The target is bacterial ribosome-binding factor A.

Target sequence: MRSYKRTDRIASLIKQAMSEIFLYEVHDPKIQAAIVSHVIVTPDIGLARIYVRTMLHADEEQRLALLEELANHKGFLRAAMAKKINLMRAPRLEFYFDDFQDEVARIDELLAKLNAPDGFHND

Starting nanobody, numbered sequentially along the chain rather than by an antibody scheme: QVQLQESGGGLVQPGGSLRLSCAASGSVSRIVTMGWYRQPPGKQREWVATISRGGSADYADSVKGRFAISRDNAKNTVYLQMNDLKPEDTAVYYCNAQLARGPSWGQGTQVTVSS

Modelled complex:
């Protein structure tokens, strides 16, 4: 009856907890600069997908470096999150980069290229 | 674009062992983690094990102590050593690579544990 509301509530709690952990409990500058965009929790509460971004534009190398550092800290992050939100069985964490704004910009760039005057060359 | 090719599946008796391999090709520099999922007959796909580029491994509770994930970064290949296999380990095993925006999947390899 309340499973979808429970997963939404847990996702919100995880987002808040993870944001605080990134800022105050991890001593890695890449992670401290990360922003939690949104969290999706599976119905069985076994997995939390955590989407992150940075305040400034991140190139591919910077995105991979951030995700690698998050993956290397996954055990600590999971334990710290479980403690903050008082879950007996914390969900497993997966981290993804939220590049929605970059996709919109790329689509706009591709559209501009389709409308470009003759003589424009991409080498 | 990452292509994943699994191998090593087969039929094995309870208590037996199998070693799965998954070779990655294509844009392999874009891979964050690699791992294994499985889909038992008539059930949802479930996570088995993950390993980071740095070698940090994590396991589902149901396989801890019996399965070991490892990787060879030079070959862009991950391995799943499965020991003390049980009938409930019967599933199609899928290799997974986590990219920045989402996963890439292999085609799967069948593991059947039956006497």
């Amino acid at each position: 009856m309340r499973s979808y509301k429970r997963t939404d509530r847990i996702a919100s709690l995880i987002k808040q907890a993870m944001s605080e952990i990134f800022l105050y409990e991890v001593h890695d500058p890449k992670i401290q600069a990360a922003i939690v965009s949104h969290v999706i929790v599976t119905p069985d509460i076994g997995l939390a997908r955590i989407y992150v971004r940075t305040m400034l534009h991140a190139d591919e190398e910077q995105r991979l470096a951030l995700l690698e550092e998050l993956a290397n800290h996954k055990g600590f992050l999971r334990a710290a999150m479980a403690k903050k939100i008082n879950l007996m069985r914390a969900p497993r964490l997966e981290f993804y980069f939220d590049d929605f704004q970059d996709e919109v910009a790329r689509i706009d760039e591709l559209l501009a290229k389709l409308n470009a005057p003759d003589g424009f060359h991409n080498d | 674009q990452v292509q994943l090719q699994e191998s090593g599946g087969g039929l094995v008796q309870p208590g037996g062992s199998l070693r799965l391999s998954c070779a990655a090709s294509g844009s392999v520099s874009r891979i964050v983690t690699m791992g294994w999922y499985r889909q038992p007959p008539g059930k949802q796909r479930e996570w088995v094990a993950t390993i980071s580029r740095g070698g940090s491994a994590d396991y589902a509770d149901s396989v801890k102590g019996r399965f070991a994930i490892s990787r060879d970064n030079a070959k862009n290949t991950v391995y799943l050593q499965m020991n003390d296999l049980k009938p409930e380990d019967t599933a199609v095993y899928y290799c997974n690579a986590q990219l920045a925006r989402g996963p890439s999947w292999g085609q799967g390899t069948q593991v059947t544990v039956s006497s």

All structures and binding effects described here are computational predictions, not experimental measurements.

The first round makes the edit Arg101→Tyr in the binder's CDR3, and predicted affinity increases. Arg101 forms a salt bridge with target Asp99. The tyrosine gives up that charge pair but lies against target Phe97 and Asp99 and hydrogen-bonds to target Arg63 and Asp102. Binder Val32 also gains contact with target Glu68. A neutral ring with a polar tip probably suits this mixture of aromatic, acidic and basic groups better than a positive charge does. The Tyr101 design becomes the template, the best design so far, on which the next edit is made.

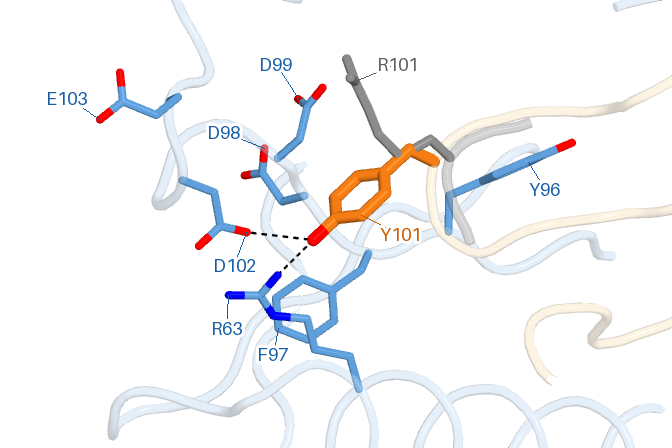
Arg101→Tyr is shown with the old side chain in gray, the new one in orange and target residues, including Arg63, Phe97, Asp99 and Asp102, in blue. Here and below, any dashes link polar atoms that lie close in one sampled model; the discussion ignores those that don't recur across predictions.

Next door in CDR3, Ala100→Gly is predicted to impair binding. The backbone of Ala100 hydrogen-bonds to the backbone of Phe97, which lies in a target strand. With glycine, the binder cannot be placed reliably on the target, so there are no new contacts to compare. Glycine can make the same backbone bond, but its flexibility may leave the loop less ready to do so. The template keeps Ala100.

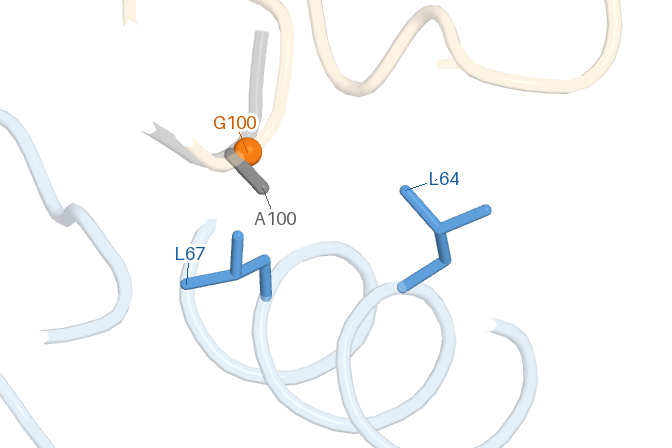
Ala100→Gly is shown near target Leu64 and Leu67.

In CDR2, Thr50→Tyr leaves predicted affinity about the same. The threonine only grazes target Arg92, whereas the larger tyrosine rests against target Lys74. Contact with a flexible lysine side chain may be worth too little to make a difference, and the edit is not carried forward.

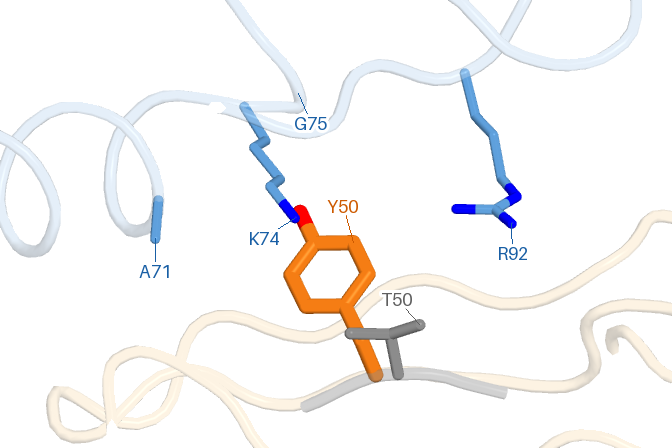
Thr50→Tyr is shown with target Ala71, Lys74, Gly75 and Arg92.

The next round combines CDR1 and CDR2 edits, Arg30→Trp/Ile31→Thr/Arg53→Lys, and the result is level with the template by the score. Binder Arg30 lies against target Glu60 and Leu64 and forms a salt bridge with the glutamate. Tryptophan keeps the packing but loses the bridge. Ile31 makes only marginal contact with target Glu68, and threonine has no lasting contact. Lys53 reproduces both the packing and the salt bridge of Arg53 with target Glu68. Elsewhere, binder Gln98 and Pro103 gain contact with target Glu94 and Tyr96, respectively. The edits could be individually neutral or could offset one another, and none is kept.

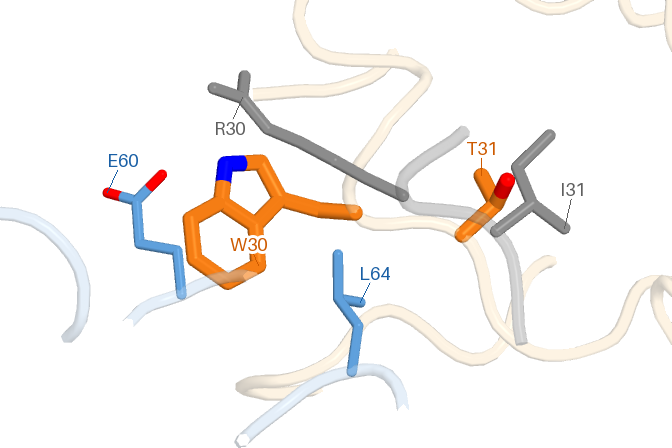
Arg30→Trp/Ile31→Thr is shown beside target Glu60 and Leu64.

Thr33→Ala, in CDR1, makes no appreciable difference to predicted affinity. Thr33 just reaches target Ala71, and the shorter alanine has no consistent partner. Binder Gln98 and Pro103 again settle against target Glu94 and Tyr96, while Gln98 loses its hydrogen bond to the backbone of target Phe95 and binder Val32 loses contact with target Glu68. The threonine seems to contribute little directly, and the other changes may balance out. The template is unchanged.

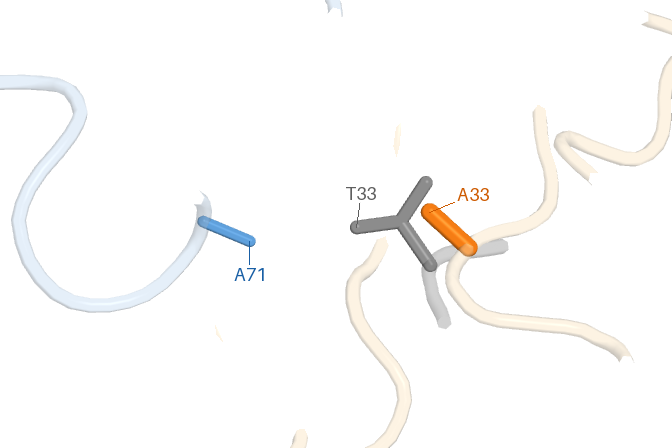
Thr33→Ala is shown next to target Ala71.

With Arg30→Asn alone, predicted affinity is essentially unchanged. The short, neutral asparagine only brushes target Glu60 and Leu64, giving up the arginine's packing and salt bridge, while binder Gln98 gains contact with target Glu94. Two different replacements have now removed this bridge without evident cost. A likely reason is that water competes well for both charges, so that pairing them yields little net benefit. Arg30 stays.

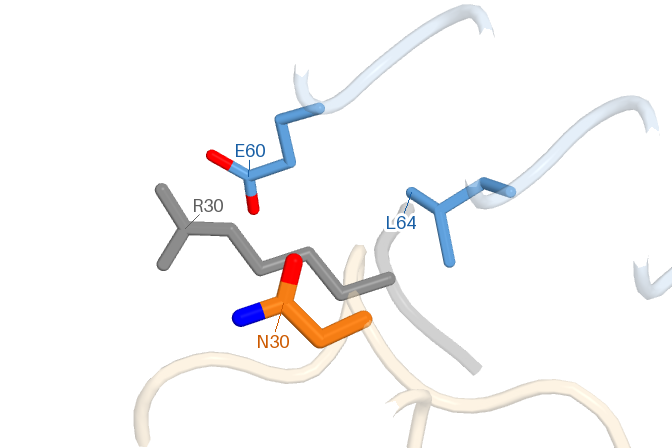
Arg30→Asn is shown with target Glu60 and Leu64.

Back in CDR3, Ala100→Met is predicted to improve binding. The backbone hydrogen bond with target Phe97 persists, and the longer side chain now reaches Glu60, Arg63, Leu64 and Leu67 on a target helix. Binder Gln98 also packs against target Glu94. The two leucines and the carbon stems of the charged residues offer a largely nonpolar surface, which a flexible methionine can plausibly cover where alanine falls short. One binder residue thus holds the strand with its backbone and the helix with its side chain. Met100 joins Tyr101 in the template.

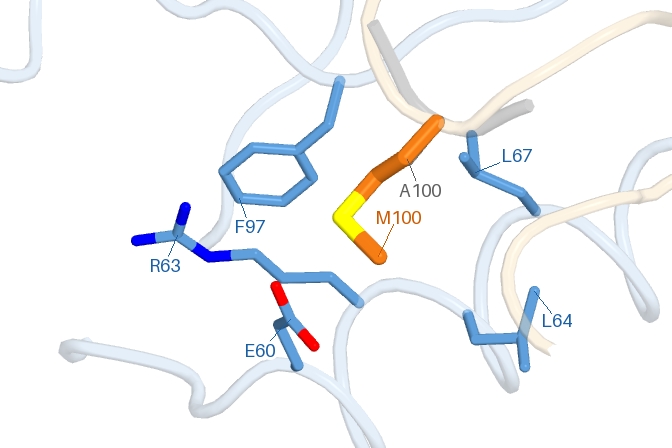
Ala100→Met is shown among target Glu60, Arg63, Leu64, Leu67 and Phe97.

Gln98→Pro, in the same loop, gives a design that is inferior by the score. Both residues lie against target Glu94 and Tyr96, and the contact that disappears is elsewhere, between binder Val32 and target Leu67. The local contacts therefore do not explain the result. Proline restricts the backbone and lacks an amide hydrogen, so it may alter how CDR3 and the neighboring CDR1 sit. Gln98 is retained.

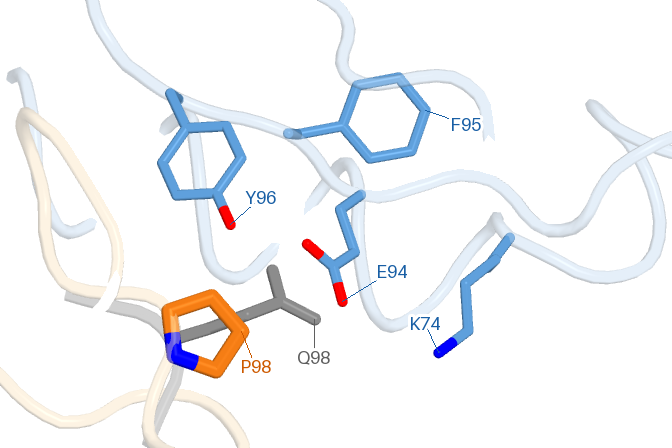
Gln98→Pro is shown with target Lys74, Glu94, Phe95 and Tyr96.

After Ser29→Val in CDR1, predicted affinity stays about where it was. Serine and valine alike only skim target Leu64, so the added hydrophobic surface apparently finds little to bury itself against. The edit is set aside.

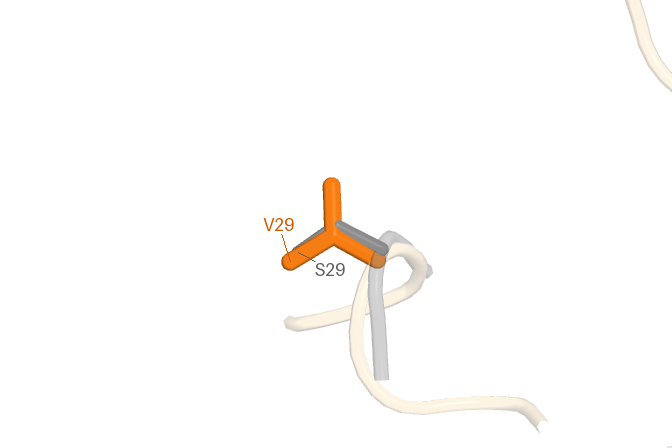
Ser29→Val is shown, with no target residue near enough to be drawn.

The following round tests Tyr101→Met in CDR3, and predicted affinity decreases. Methionine still meets target Asp99 but loses the tyrosine's packing against target Phe97 and its hydrogen bond to target Arg63. A hydrogen bond gained between binder Ser52 and target Asn72 evidently does not compensate. The side chain that suits position 100 does not suit its neighbor, where the ring and hydroxyl seem to offer more than nonpolar bulk alone. Tyr101 remains.

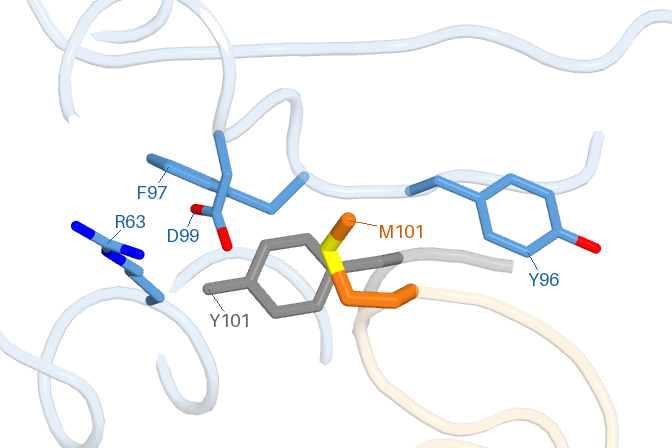
Tyr101→Met is shown with target Arg63, Tyr96, Phe97 and Asp99.

Ser29→Ile is predicted neither to improve nor to impair binding. Although larger than valine, isoleucine still makes only glancing contact with target Leu64. The two rounds together suggest that this CDR1 position lies too far from the target for such side chains to matter, and the template keeps serine.

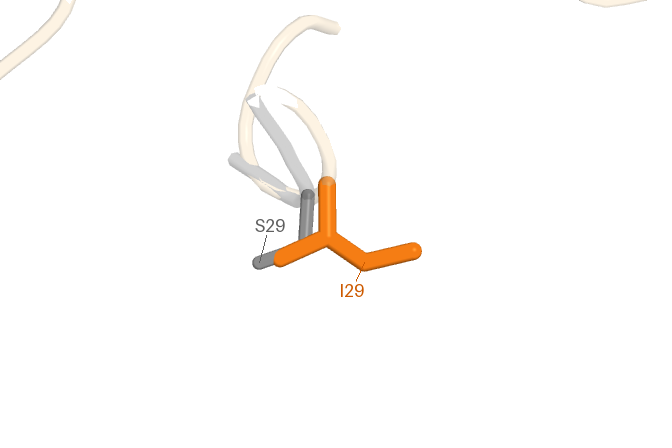
Ser29→Ile is shown, with no target residue within drawing distance.

With Pro103→Asp in CDR3, predicted affinity is far higher. Proline simply rests against target Tyr96. Aspartate preserves that contact, adds a hydrogen bond to the tyrosine, and both packs and forms a salt bridge with target Lys113. The binder also shifts on the target: its Ser52 hydrogen-bonds to target Asn72, its Met100 gains packing against target Phe97, and its Gln98 loses packing against target Glu94. The carboxylate links a target strand to a helix, which probably explains part of the large gain, although removing proline's constraint and repositioning the binder may also contribute. Asp103 enters the template.

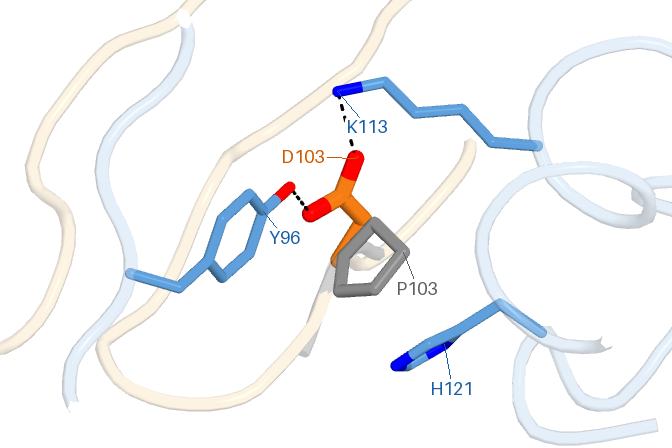
Pro103→Asp is shown with target Tyr96, Lys113 and His121, the earlier binder superimposed on the new pose.

Met100→Gly comes next, and predicted affinity decreases sharply. The backbone hydrogen bond with target Phe97 survives, but all of this residue's packing against target Glu60, Arg63, Leu64, Leu67 and Phe97 is gone. The binder shifts, and its Arg53 picks up contact with target Glu68. Because the backbone bond persists, the loss points to the value of the side chain, perhaps compounded by the loop flexibility suspected with the earlier glycine. Met100 is kept.

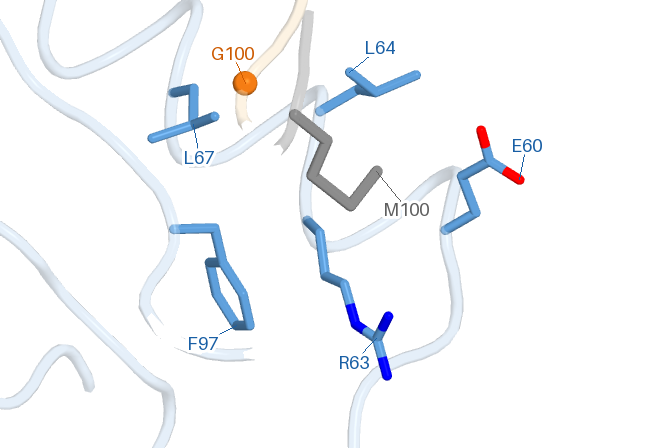
Met100→Gly is shown with target Glu60, Arg63, Leu64, Leu67 and Phe97.

The combination Gly54→Ser/Leu99→Gly/Tyr101→Arg, spanning CDR2 and CDR3, is inferior to the template by the score. Ser54 turns a faint contact with target Asn72 into a hydrogen bond, and position 99 remains at the fringe of target Tyr96. Arg101 forms salt bridges with target Glu60 and Asp99, but loses the packing against target Phe97 and Asp98 and puts a positive charge beside target Arg63, formerly a hydrogen-bond partner. Binder Met100 loses packing against target Glu60 and Phe97, and binder Asp103 comes close to the like-charged target Glu94. Blaming the arginine would agree with the first round, but Gly99 could also loosen the loop, and this round cannot separate the effects. None of the edits is adopted.

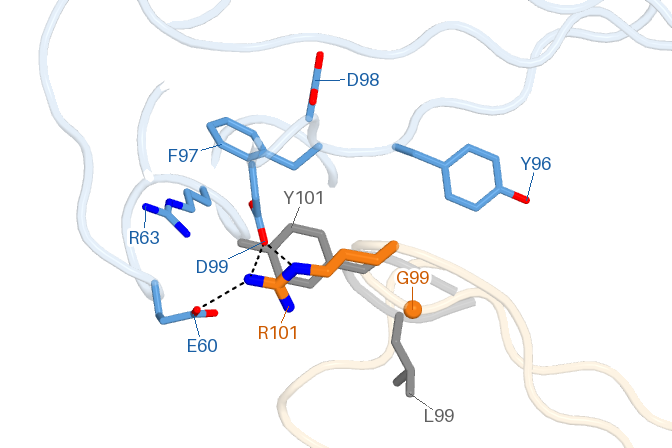
Tyr101→Arg/Leu99→Gly is shown with target residues including Glu60, Arg63, Tyr96, Phe97 and Asp99.

For Asp103→Ile, predicted affinity is lower. Isoleucine lies against target Tyr96, as proline did, but lacks the hydrogen bond to it and loses both the packing and the salt bridge with target Lys113. Since isoleucine is also free of proline's ring, the advantage of aspartate appears to lie at least partly in its polar interactions. The template retains Asp103.

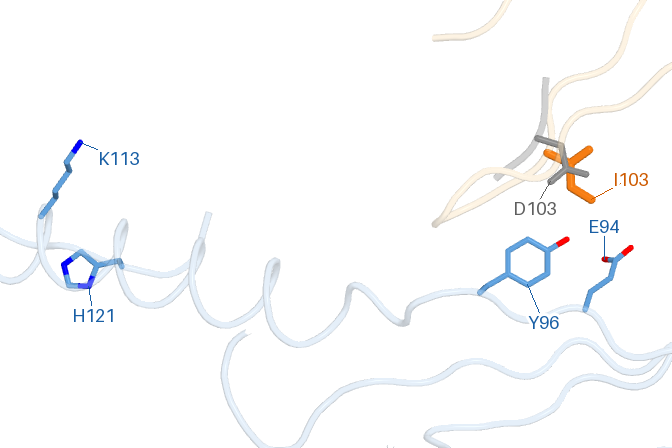
Asp103→Ile is shown with target Glu94, Tyr96, Lys113 and His121.

In CDR2, Ser52→Thr/Gly54→Ala/Asp58→Glu is superior by the score. Thr52 keeps the serine's contact with target Ala71 and hydrogen bond to target Asn72, and adds packing against that asparagine. Ala54, like glycine, scarcely meets Asn72. Asp58 has no stable target partner, whereas glutamate, one methylene longer, lies along target Lys74 and forms a salt bridge with it. Longer reach at position 58 and a closer fit at position 52 are both plausible contributors, but neither is tested alone. All three edits are carried forward.

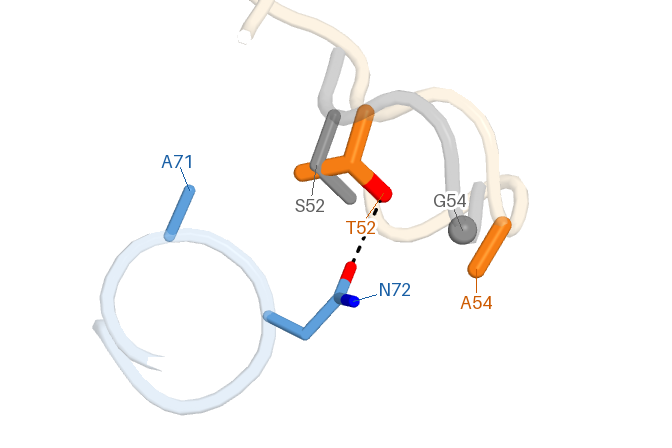
Ser52→Thr/Gly54→Ala is shown beside target Ala71 and Asn72.

The best design overall carries Ser52→Thr/Gly54→Ala/Asp58→Glu/Ala100→Met/Arg101→Tyr/Pro103→Asp. Its predicted affinity is far higher than that of the starting nanobody, and its interface is modelled with confidence.

Final sequence: QVQLQESGGGLVQPGGSLRLSCAASGSVSRIVTMGWYRQPPGKQREWVATITRAGSAEYADSVKGRFAISRDNAKNTVYLQMNDLKPEDTAVYYCNAQLMYGDSWGQGTQVTVSS

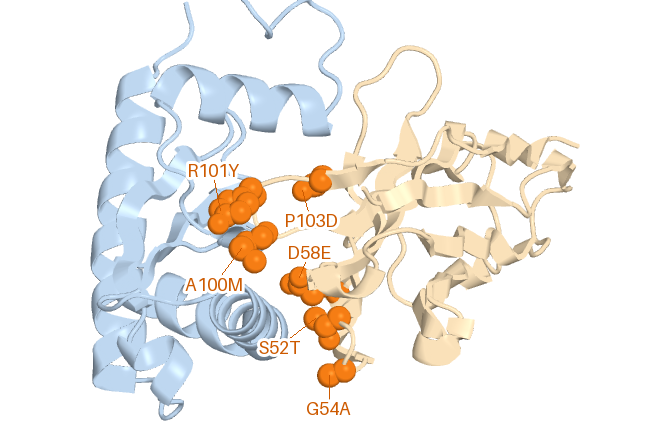
The whole final complex is shown with the target in pale blue, the binder in pale orange and the side chains that differ from the start as orange spheres.

Against this target, the predictions favor an interface anchored by three CDR3 positions. Binder position 100 is best served by a long nonpolar side chain such as methionine, which covers the target helix around Leu64 and Leu67 while the backbone pairs with target Phe97. Position 101 favors tyrosine, whose ring meets target Phe97 and which hydrogen-bonds to target Arg63. Position 103 favors aspartate, an acid able to engage target Tyr96 and Lys113 together.

In CDR2, the predictions favor a set tested only as a group: threonine at 52 against target Ala71 and Asn72, alanine at 54, and glutamate at 58 reaching target Lys74. Framework residues Tyr37, Arg45, Trp47 and Trp105 extend the modelled interface over target Arg92, Glu94, Lys113 and Leu114, though no edit tests their importance. The edits tried at binder positions 29, 30, 31, 33, 50 and 53 make little predicted difference. The choices to avoid are glycine at 100, proline at 98, methionine or arginine at 101, and nonpolar residues such as proline or isoleucine at 103.